Engineer: How does a binder grip a site made largely of loops, where hydrophobic side chains lie among charged groups and exposed backbone? The target is a bacterial DUF3052 domain-containing protein, and the binder is a 93-residue minibinder.

Target sequence: MNPDLIFKKLRLFPHQQKLIVNAPAAFSALLANMPHDTQITPEIMGSYDFIAVFGSNKQELEQHLRFVAGAGTYDGLFWVCYPKGTGKIKSDLKREVIRTLVDQIALQCVTQIAIDETWSALRARPAAAVGK

Starting binder: SEKKNNKIFLKLLKRLGKEHKIDPKELKKYLKIFEELKKDKHFNRFIKKFFKAAKSFSFSFSGGNSSSLSKSIFNIMVYKLEFFAEYLKQKQQ

Folding the sequences together gives this model.
């Protein structure tokens, strides 16, 4: 796993207020020297610059998305991370399912990237911000 | 002001709950949670940020929103009520 490439793709920077939820061990290891929260700090609610939420299946991802809803700044970086169809993790998640989940919290999917061989990430943005 | 923001949040919670036909028992639960949280400084800070975000989503506080947007805003409201209720409960332990 090349951490510099992954961070660049995600636009992940040291100075950001970061929330990383349910990350796999390999991704968490990349952040060992980078400050971040794994649970919402009530004082920081609504102020996270960077959010990444991992889920292996619909139920798990929906629970975590419910938890992080409203935690980020307006049009901040919000990544929904899920197993690649070609990867080792069997999952009922695909882009259309994720689209319906983020719609429930007033977001829509725009950009997809590959994190690694196992995980894809979809950026979710408010509808009013798309195209601006 | 915090009092004005609390009034707006309460009115919106009631209106959207009725609009989306939320079980009256569930809506009553959310209203009870709100009453416990309205003096909490972290919750009030969240309400202020929530209103800024909702306005940026093009959400109209007077109505006329799509059913999808209206439901999404309601979902965020109740999810955060549950979050702060759990936080406050754990803090008291």
């Amino acid at each position: 796993m090349n951490p510099d490439l992954i961070f660049k793709k995600l636009r992940l920077f040291p100075h950001q207020q970061k929330l990383i939820v349910n990350a796999p061990a390999a991704f968490s290891a990349l952040l060992a020297n980078m400050p971040h929260d794994t649970q919402i700090t009530p004082e920081i609610m609504g102020s996270y610059d960077f959010i990444a939420v991992f889920g292996s299946n619909k139920q798990e991802l929906e629970q975590h998305l419910r938890f992080v809803a409203g935690a980020g700044t307006y049009d901040g970086l919000f990544w929904v991370c899920y197993p690649k169809g070609t990867g080792k993790i069997k999952s009922d998640l695909k882009r259309e399912v994720i689209r319906t989940l983020v719609d429930q919290i007033a977001l829509q999917c725009v950009t997809q990237i590959a994190i690694d061989e196992t995980w894809s990430a979809l950026r979710a943005r408010p509808a009013a911000a798309v195209g601006k | 002001s915090e009092k004005k923001n609390n009034k707006i949040f309460l009115k919106l919670l009631k209106r959207l709950g009725k609009e989306h036909k939320i079980d009256p028992k569930e809506l009553k639960k959310y209203l009870k949670i709100f009453e416990e949280l309205k003096k909490d400084k972290h919750f009030n800070r969240f309400i202020k940020k929530f209103f800024k975000a909702a306005k940026s989503f093009s959400f109209s506080f007077s109505g006329g929103n799509s059913s999808s947007l209206s439901k999404s805003i309601f979902n965020i409201m109740v999810y955060k009520l549950e979050f702060f209720a759990e936080y406050l409960k754990q803090k008291q332990q």

Analyst: It has to cover nonpolar surface while leaving polar groups with partners, whether water or protein. All structures and outcomes here are computed by a predictive model, not measured.

Engineer: If the binder carried R45Y+S72T, would its binding get stronger?

Analyst: No, it is predicted to weaken greatly. In the starting binder, Arg45 on helix 3 only grazes target Glu43, while Ser72 on helix 4 hydrogen-bonds to the backbone of target Asp103 and rests against Ile105 and Ala106. The variant has no reliable bound arrangement. Threonine's extra methyl may crowd that spot, but neither substitution is tested alone.

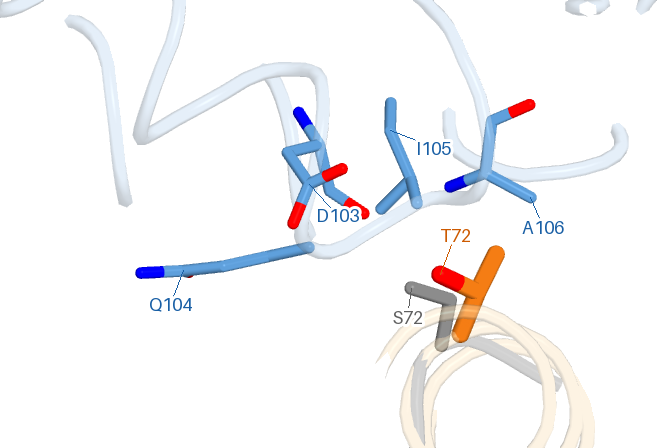
S72T laid onto the earlier pose, with the old side chain gray, the new one orange and target Asp103, Ile105 and Ala106 blue. Dashes in these pictures mark polar contacts in a single prediction; the discussion ignores those that don't recur across predictions.

Engineer: Does K80F bring about stronger binding than the start?

Analyst: No, predicted binding weakens sharply. Binder Lys80, on helix 4, lies against target Met45 and Ala69 and hydrogen-bonds to the backbone of Phe67 and Ala69. Phenylalanine's side chain cannot donate those bonds, which may be why this design cannot be placed with confidence.

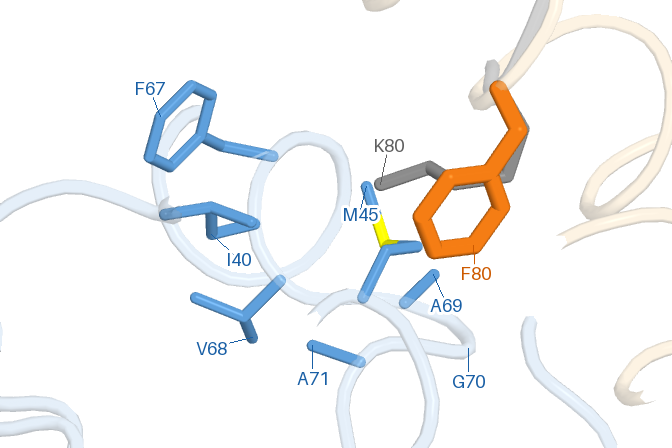
K80F laid onto the earlier pose, near target Met45, Phe67 and Ala69.

Engineer: Would the F84V variant be preferred over the start?

Analyst: No, neither is expected to bind better. On binder helix 4, Phe84 touches target Met45, whereas valine touches target Pro42, and several helix 3 contacts rearrange. One nonpolar contact seems to stand in for another in this setting. The start remains the best design so far.

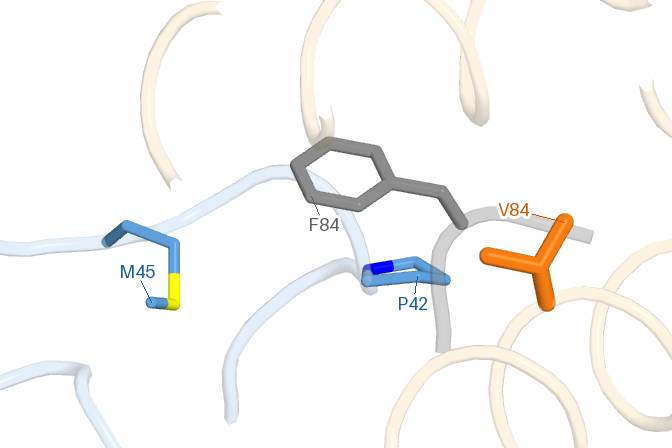
F84V beside target Pro42 and Met45.

Engineer: Would A53S+Y79F bind better or worse?

Analyst: About the same, by prediction. Binder position 53, on helix 3, only brushes target Tyr74 as either alanine or serine. On helix 4, binder Phe79 keeps tyrosine's contacts with target Arg66 and Ile105, suggesting that the ring matters more than the hydroxyl here. Neither substitution is kept.

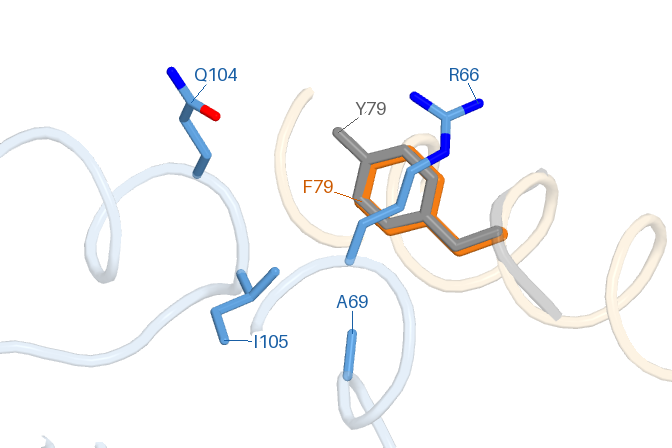
Y79F beside target Arg66, Gln104 and Ile105.

Engineer: If the binder carried S72N, would it hold more tightly?

Analyst: No, modelled binding stays about the same. Binder Asn72 preserves the hydrogen bond to the target's Asp103 backbone and the contact with Ala106, but leaves Ile105 as the binder shifts. The site appears to accommodate this larger polar group without benefiting, so serine stays.

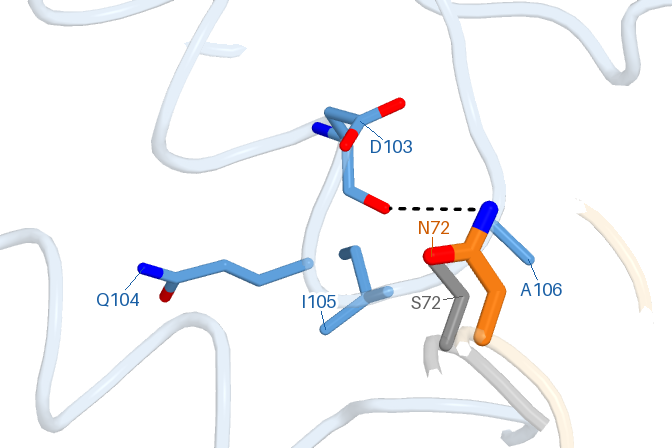
S72N beside target Asp103, Ile105 and Ala106.

Engineer: Does S56K bring about stronger binding?

Analyst: Yes, stronger binding is predicted. Binder residue 56, on helix 3, lies against target Tyr74 and makes a backbone hydrogen bond with it both before and after. Lysine's long carbon chain may cover the ring better, though the unchanged contacts do not explain the gain. S56K is carried forward.

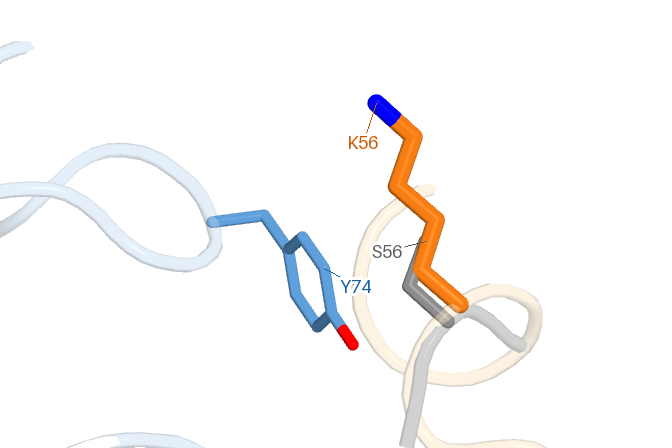
S56K beside target Tyr74.

Engineer: Would adding F46S be preferred over that Lys56 design?

Analyst: No, the best design so far binds better in the prediction. Serine at binder position 46, on helix 3, still touches target Met45, as phenylalanine does. However, binder Lys80 loses its contact with that methionine and its hydrogen bonds to the target backbone at Phe67 and Ala69, while binder Tyr79 picks up Ala69. The large ring may help support the neighbouring interface.

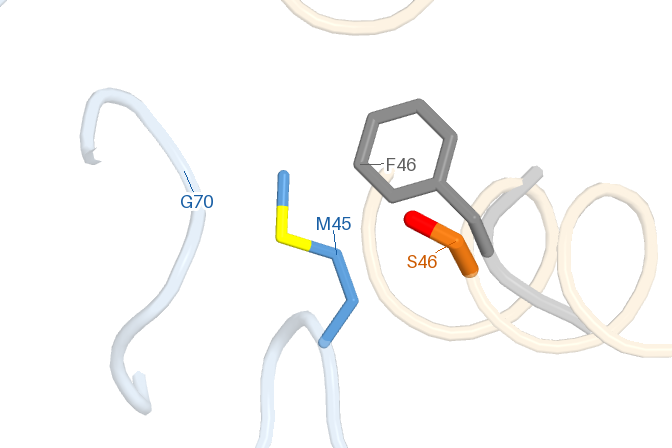
F46S beside target Met45 and Gly70.

Engineer: Would K49A bind better or worse than the best design so far?

Analyst: Neither; the two are computed to be about equal. Binder Lys49, on helix 3, touches target Gly46 and hydrogen-bonds to Ser47 and the Met45 backbone. Alanine hardly reaches target Met45, and binder Phe84 loses target Pro42. Perhaps the lysine's bonds are worth little more than the bonds to water they replace. The substitution is not kept.

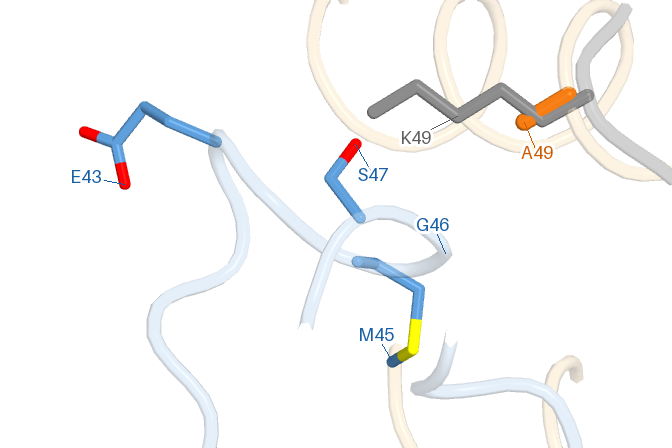
K49A beside target Met45, Gly46 and Ser47.

Engineer: If the binder carried S72T+Y79Q, would binding get stronger?

Analyst: No, it is expected to weaken severely, and no dependable placement emerges. Glutamine removes the binder ring that lies against target Arg66 and Ile105, while threonine adds a branch where serine bonds to the target's Asp103 backbone. Both designs containing S72T fare badly, which casts suspicion on it, but each carries a second change.

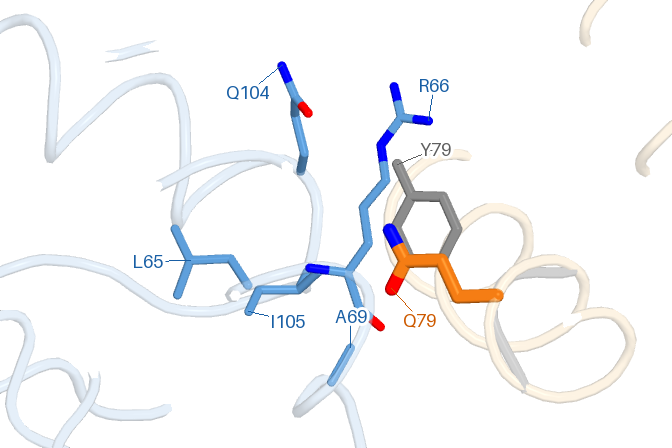
Y79Q laid onto the earlier pose, near target Arg66, Gln104 and Ile105.

Engineer: Does F83V strengthen binding?

Analyst: No, predicted binding falls steeply. Binder Phe83, on helix 4, sits in a hydrophobic cluster of target Ile40, Pro42, Met45 and Phe67. Valine retains only Phe67 from that group and adds target Arg66, with contacts rearranging nearby. It is probably too short to span the patch.

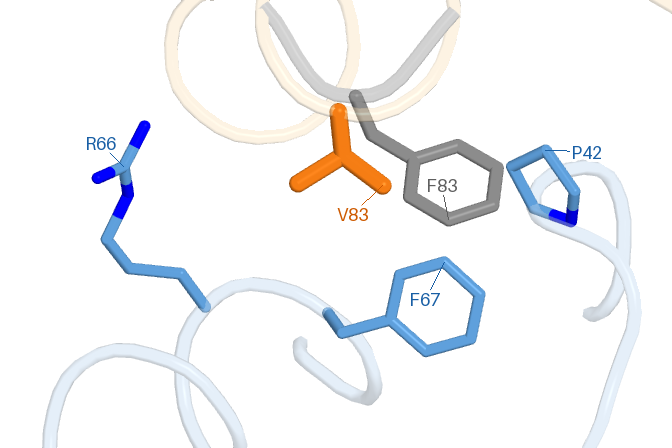
F83V near target Pro42, Arg66 and Phe67, with the old binder laid onto the new pose.

Engineer: Would Y79L be preferred for engaging the target?

Analyst: No, the best design so far is predicted to bind far better. Binder Tyr79 bridges target Arg66 and Ile105, both in helices, whereas leucine reaches only Arg66. Being hydrophobic seems insufficient here; the length and flat face of an aromatic ring may be needed to touch both.

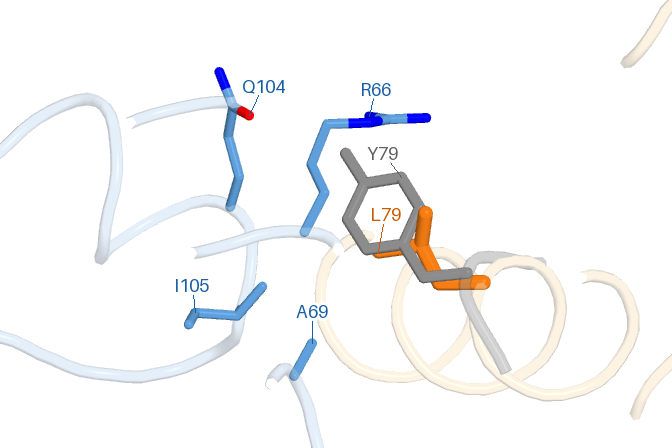
Y79L beside target Arg66 and Ile105.

Engineer: Would K56W bind better or worse?

Analyst: Better, according to the prediction. Binder Trp56 keeps the packing and backbone hydrogen bond with target Tyr74, and its broad ring plausibly covers the tyrosine better than lysine does. Along binder helix 3, Lys49 and Phe50 gain contact with target Met45, and Phe46 with target Glu43. Binder His42 leaves target Pro42, and Lys49 leaves target Gly46 and Ser47. That resettling may contribute too. Trp56 is carried forward.

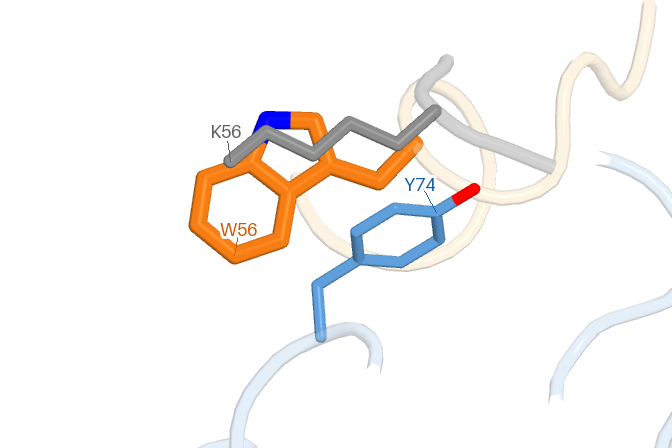
K56W beside target Tyr74.

Engineer: If that design also carried Y79D+F83L, would binding get stronger?

Analyst: No, it is predicted to become much weaker, with no trustworthy bound structure. Binder Tyr79 normally covers target Arg66 and Ile105, and binder Phe83 now covers target Ile40, Thr41, Pro42 and Phe67. Aspartate could in principle pair with the arginine but offers the isoleucine little, and leucine has less reach than phenylalanine. Their shares of the loss cannot be separated.

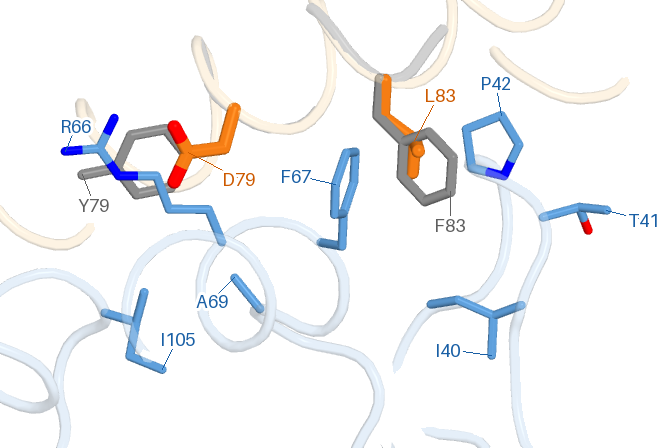
Y79D+F83L laid onto the earlier pose, near target Ile40, Pro42, Arg66, Phe67 and Ile105.

Engineer: Does F84M bring about stronger binding than the best design so far?

Analyst: No, modelled binding weakens. Binder Phe84 now rests on target Pro42 and Glu43. Methionine touches both, and binder Lys80 even gains a hydrogen bond to the target's Ala69 backbone, so the contacts do not account for the loss. A rigid ring may suit this loop better than a flexible chain.

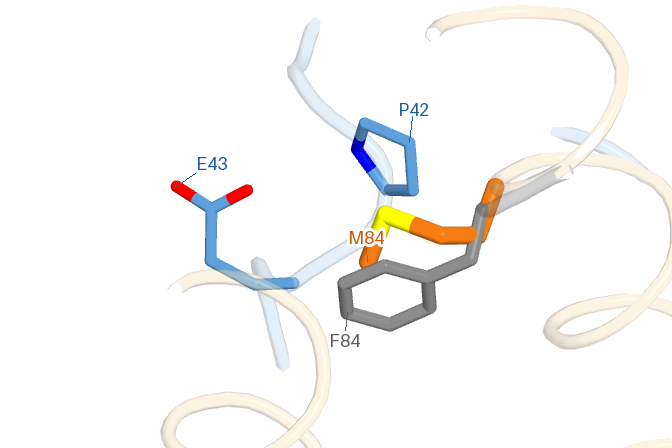
F84M beside target Pro42 and Glu43.

Engineer: Would A53F+S72A be preferred over the Trp56 design?

Analyst: Yes, it is expected to bind better. Binder Ala53 scarcely reaches target Met45, while Phe53 settles against Met45 and Gly70. Binder Ala72 gives up the hydrogen bond to the target's Asp103 backbone but touches Ile105 as well as Ala106. Meanwhile, binder Trp56 trades its backbone bond with target Tyr74 for contacts with Gly46 and Thr73, and binder Tyr79 gains a hydrogen bond to target Gln104. Broader nonpolar packing probably outweighs the lost bonds, though neither substitution can be credited alone. Both are carried forward.

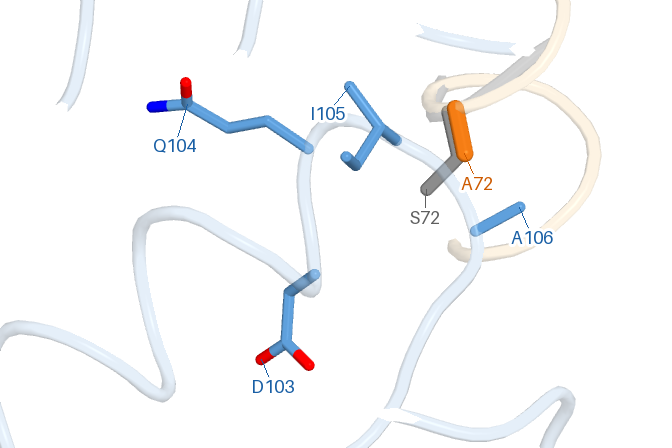
S72A beside target Asp103, Ile105 and Ala106.

Engineer: Would the G17A variant bind the target better or worse than the best design so far?

Analyst: Neither; predicted binding is about the same. Binder position 17 lies on helix 1 and makes no consistent contact with the target as either residue. Alanine generally favors a helix more than glycine does, but no benefit to the interface shows here, and glycine stays.

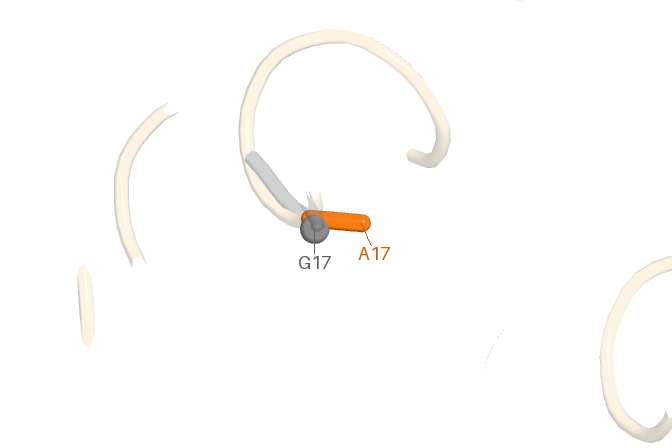
G17A, with no target residue close enough to be drawn.

Engineer: If the best design so far carried F84V, would its binding get stronger?

Analyst: No, it is predicted to weaken. Binder Val84 keeps target Pro42 but loses Glu43, and binder Lys80 comes off target Met45. Binder His42 and Arg45 pick up the glutamate, apparently without compensating. The same substitution is neutral in the starting design, where the ring touches target Met45 instead, so a side chain's value seems to depend on the interface around it.

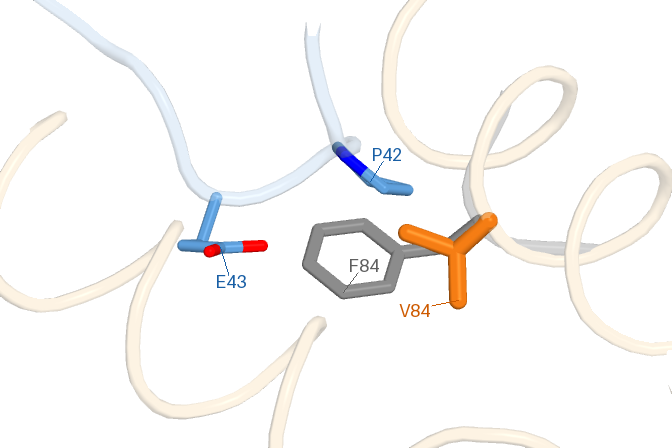
F84V beside target Pro42 and Glu43.

Engineer: Does F46L bring about stronger binding?

Analyst: No, computed binding roughly matches the best design so far. Binder Leu46 touches target Glu43 and Met45 just as phenylalanine does. Alongside the earlier loss with serine, this suggests that the position needs hydrophobic bulk, which need not be aromatic. Phe46 stays.

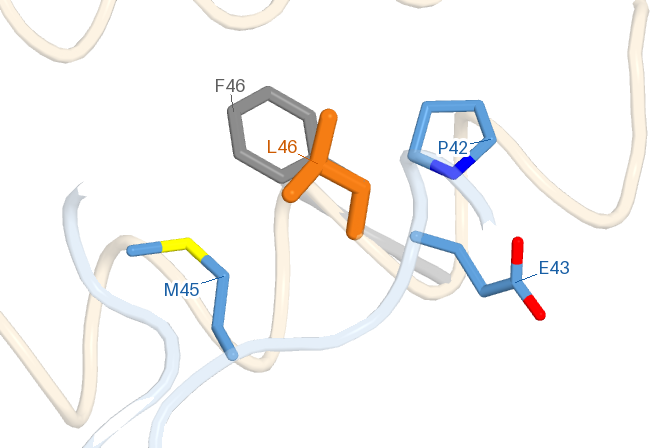
F46L beside target Pro42, Glu43 and Met45.

Engineer: Would A72M be preferred for engaging the target?

Analyst: No, the alanine version is predicted to bind better. Binder Met72 still touches target Ile105 and Ala106, but binder Ile76 loses the former and binder Phe57 the latter. The longer side chain probably gets in its neighbours' way, so Ala72 stays.

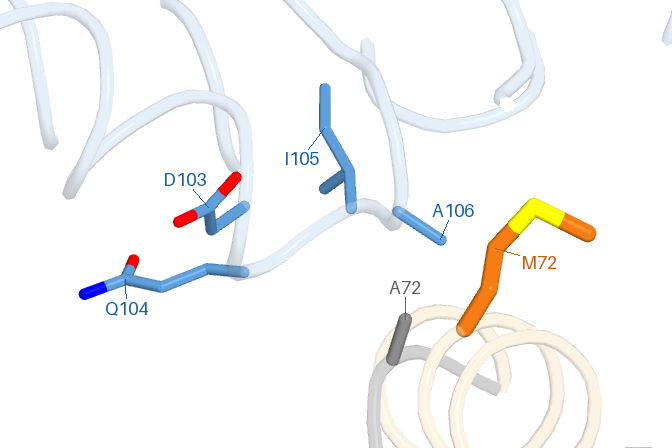
A72M beside target Asp103, Ile105 and Ala106.

Engineer: Which design is best overall?

Analyst: The one carrying A53F+S56W+S72A relative to the start. It is predicted to bind far better than the starting binder, and its interface is modelled with confidence.

Final binder: SEKKNNKIFLKLLKRLGKEHKIDPKELKKYLKIFEELKKDKHFNRFIKKFFKFAKWFSFSFSGGNSSSLSKAIFNIMVYKLEFFAEYLKQKQQ

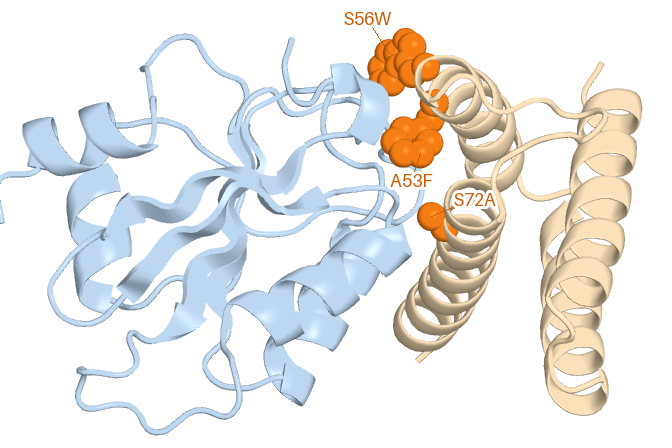
The whole final complex, with the target pale blue, the binder pale orange and the side chains that differ from the start as orange spheres.

Engineer: What does this target want from a binder?

Analyst: The predictions favor a broad, largely aromatic face across binder helices 3 and 4. On helix 4, that means an aromatic ring at 79 bridging target Arg66 and Ile105, and phenylalanine at 83 over target Ile40, Pro42 and Phe67. Binder Phe84 is favored where it covers target Pro42 and Glu43. Binder Lys80 supplies hydrogen bonds to the target backbone, at Pro42 and Ile44 in the final design. Binder position 72 does well with a small residue, alanine in the best combination.

On helix 3, they favor tryptophan at 56 against target Tyr74, and phenylalanine or leucine at 46 against target Met45. Binder Phe53, tested only together with Ala72, adds cover over that methionine. The side-chain hydrogen bonds of binder Lys49 appear dispensable.

The changes to avoid in the binder are nonaromatic residues at 79 or 83, phenylalanine at 80, serine at 46, methionine and possibly threonine at 72, and valine or methionine at 84 in the Trp56 designs.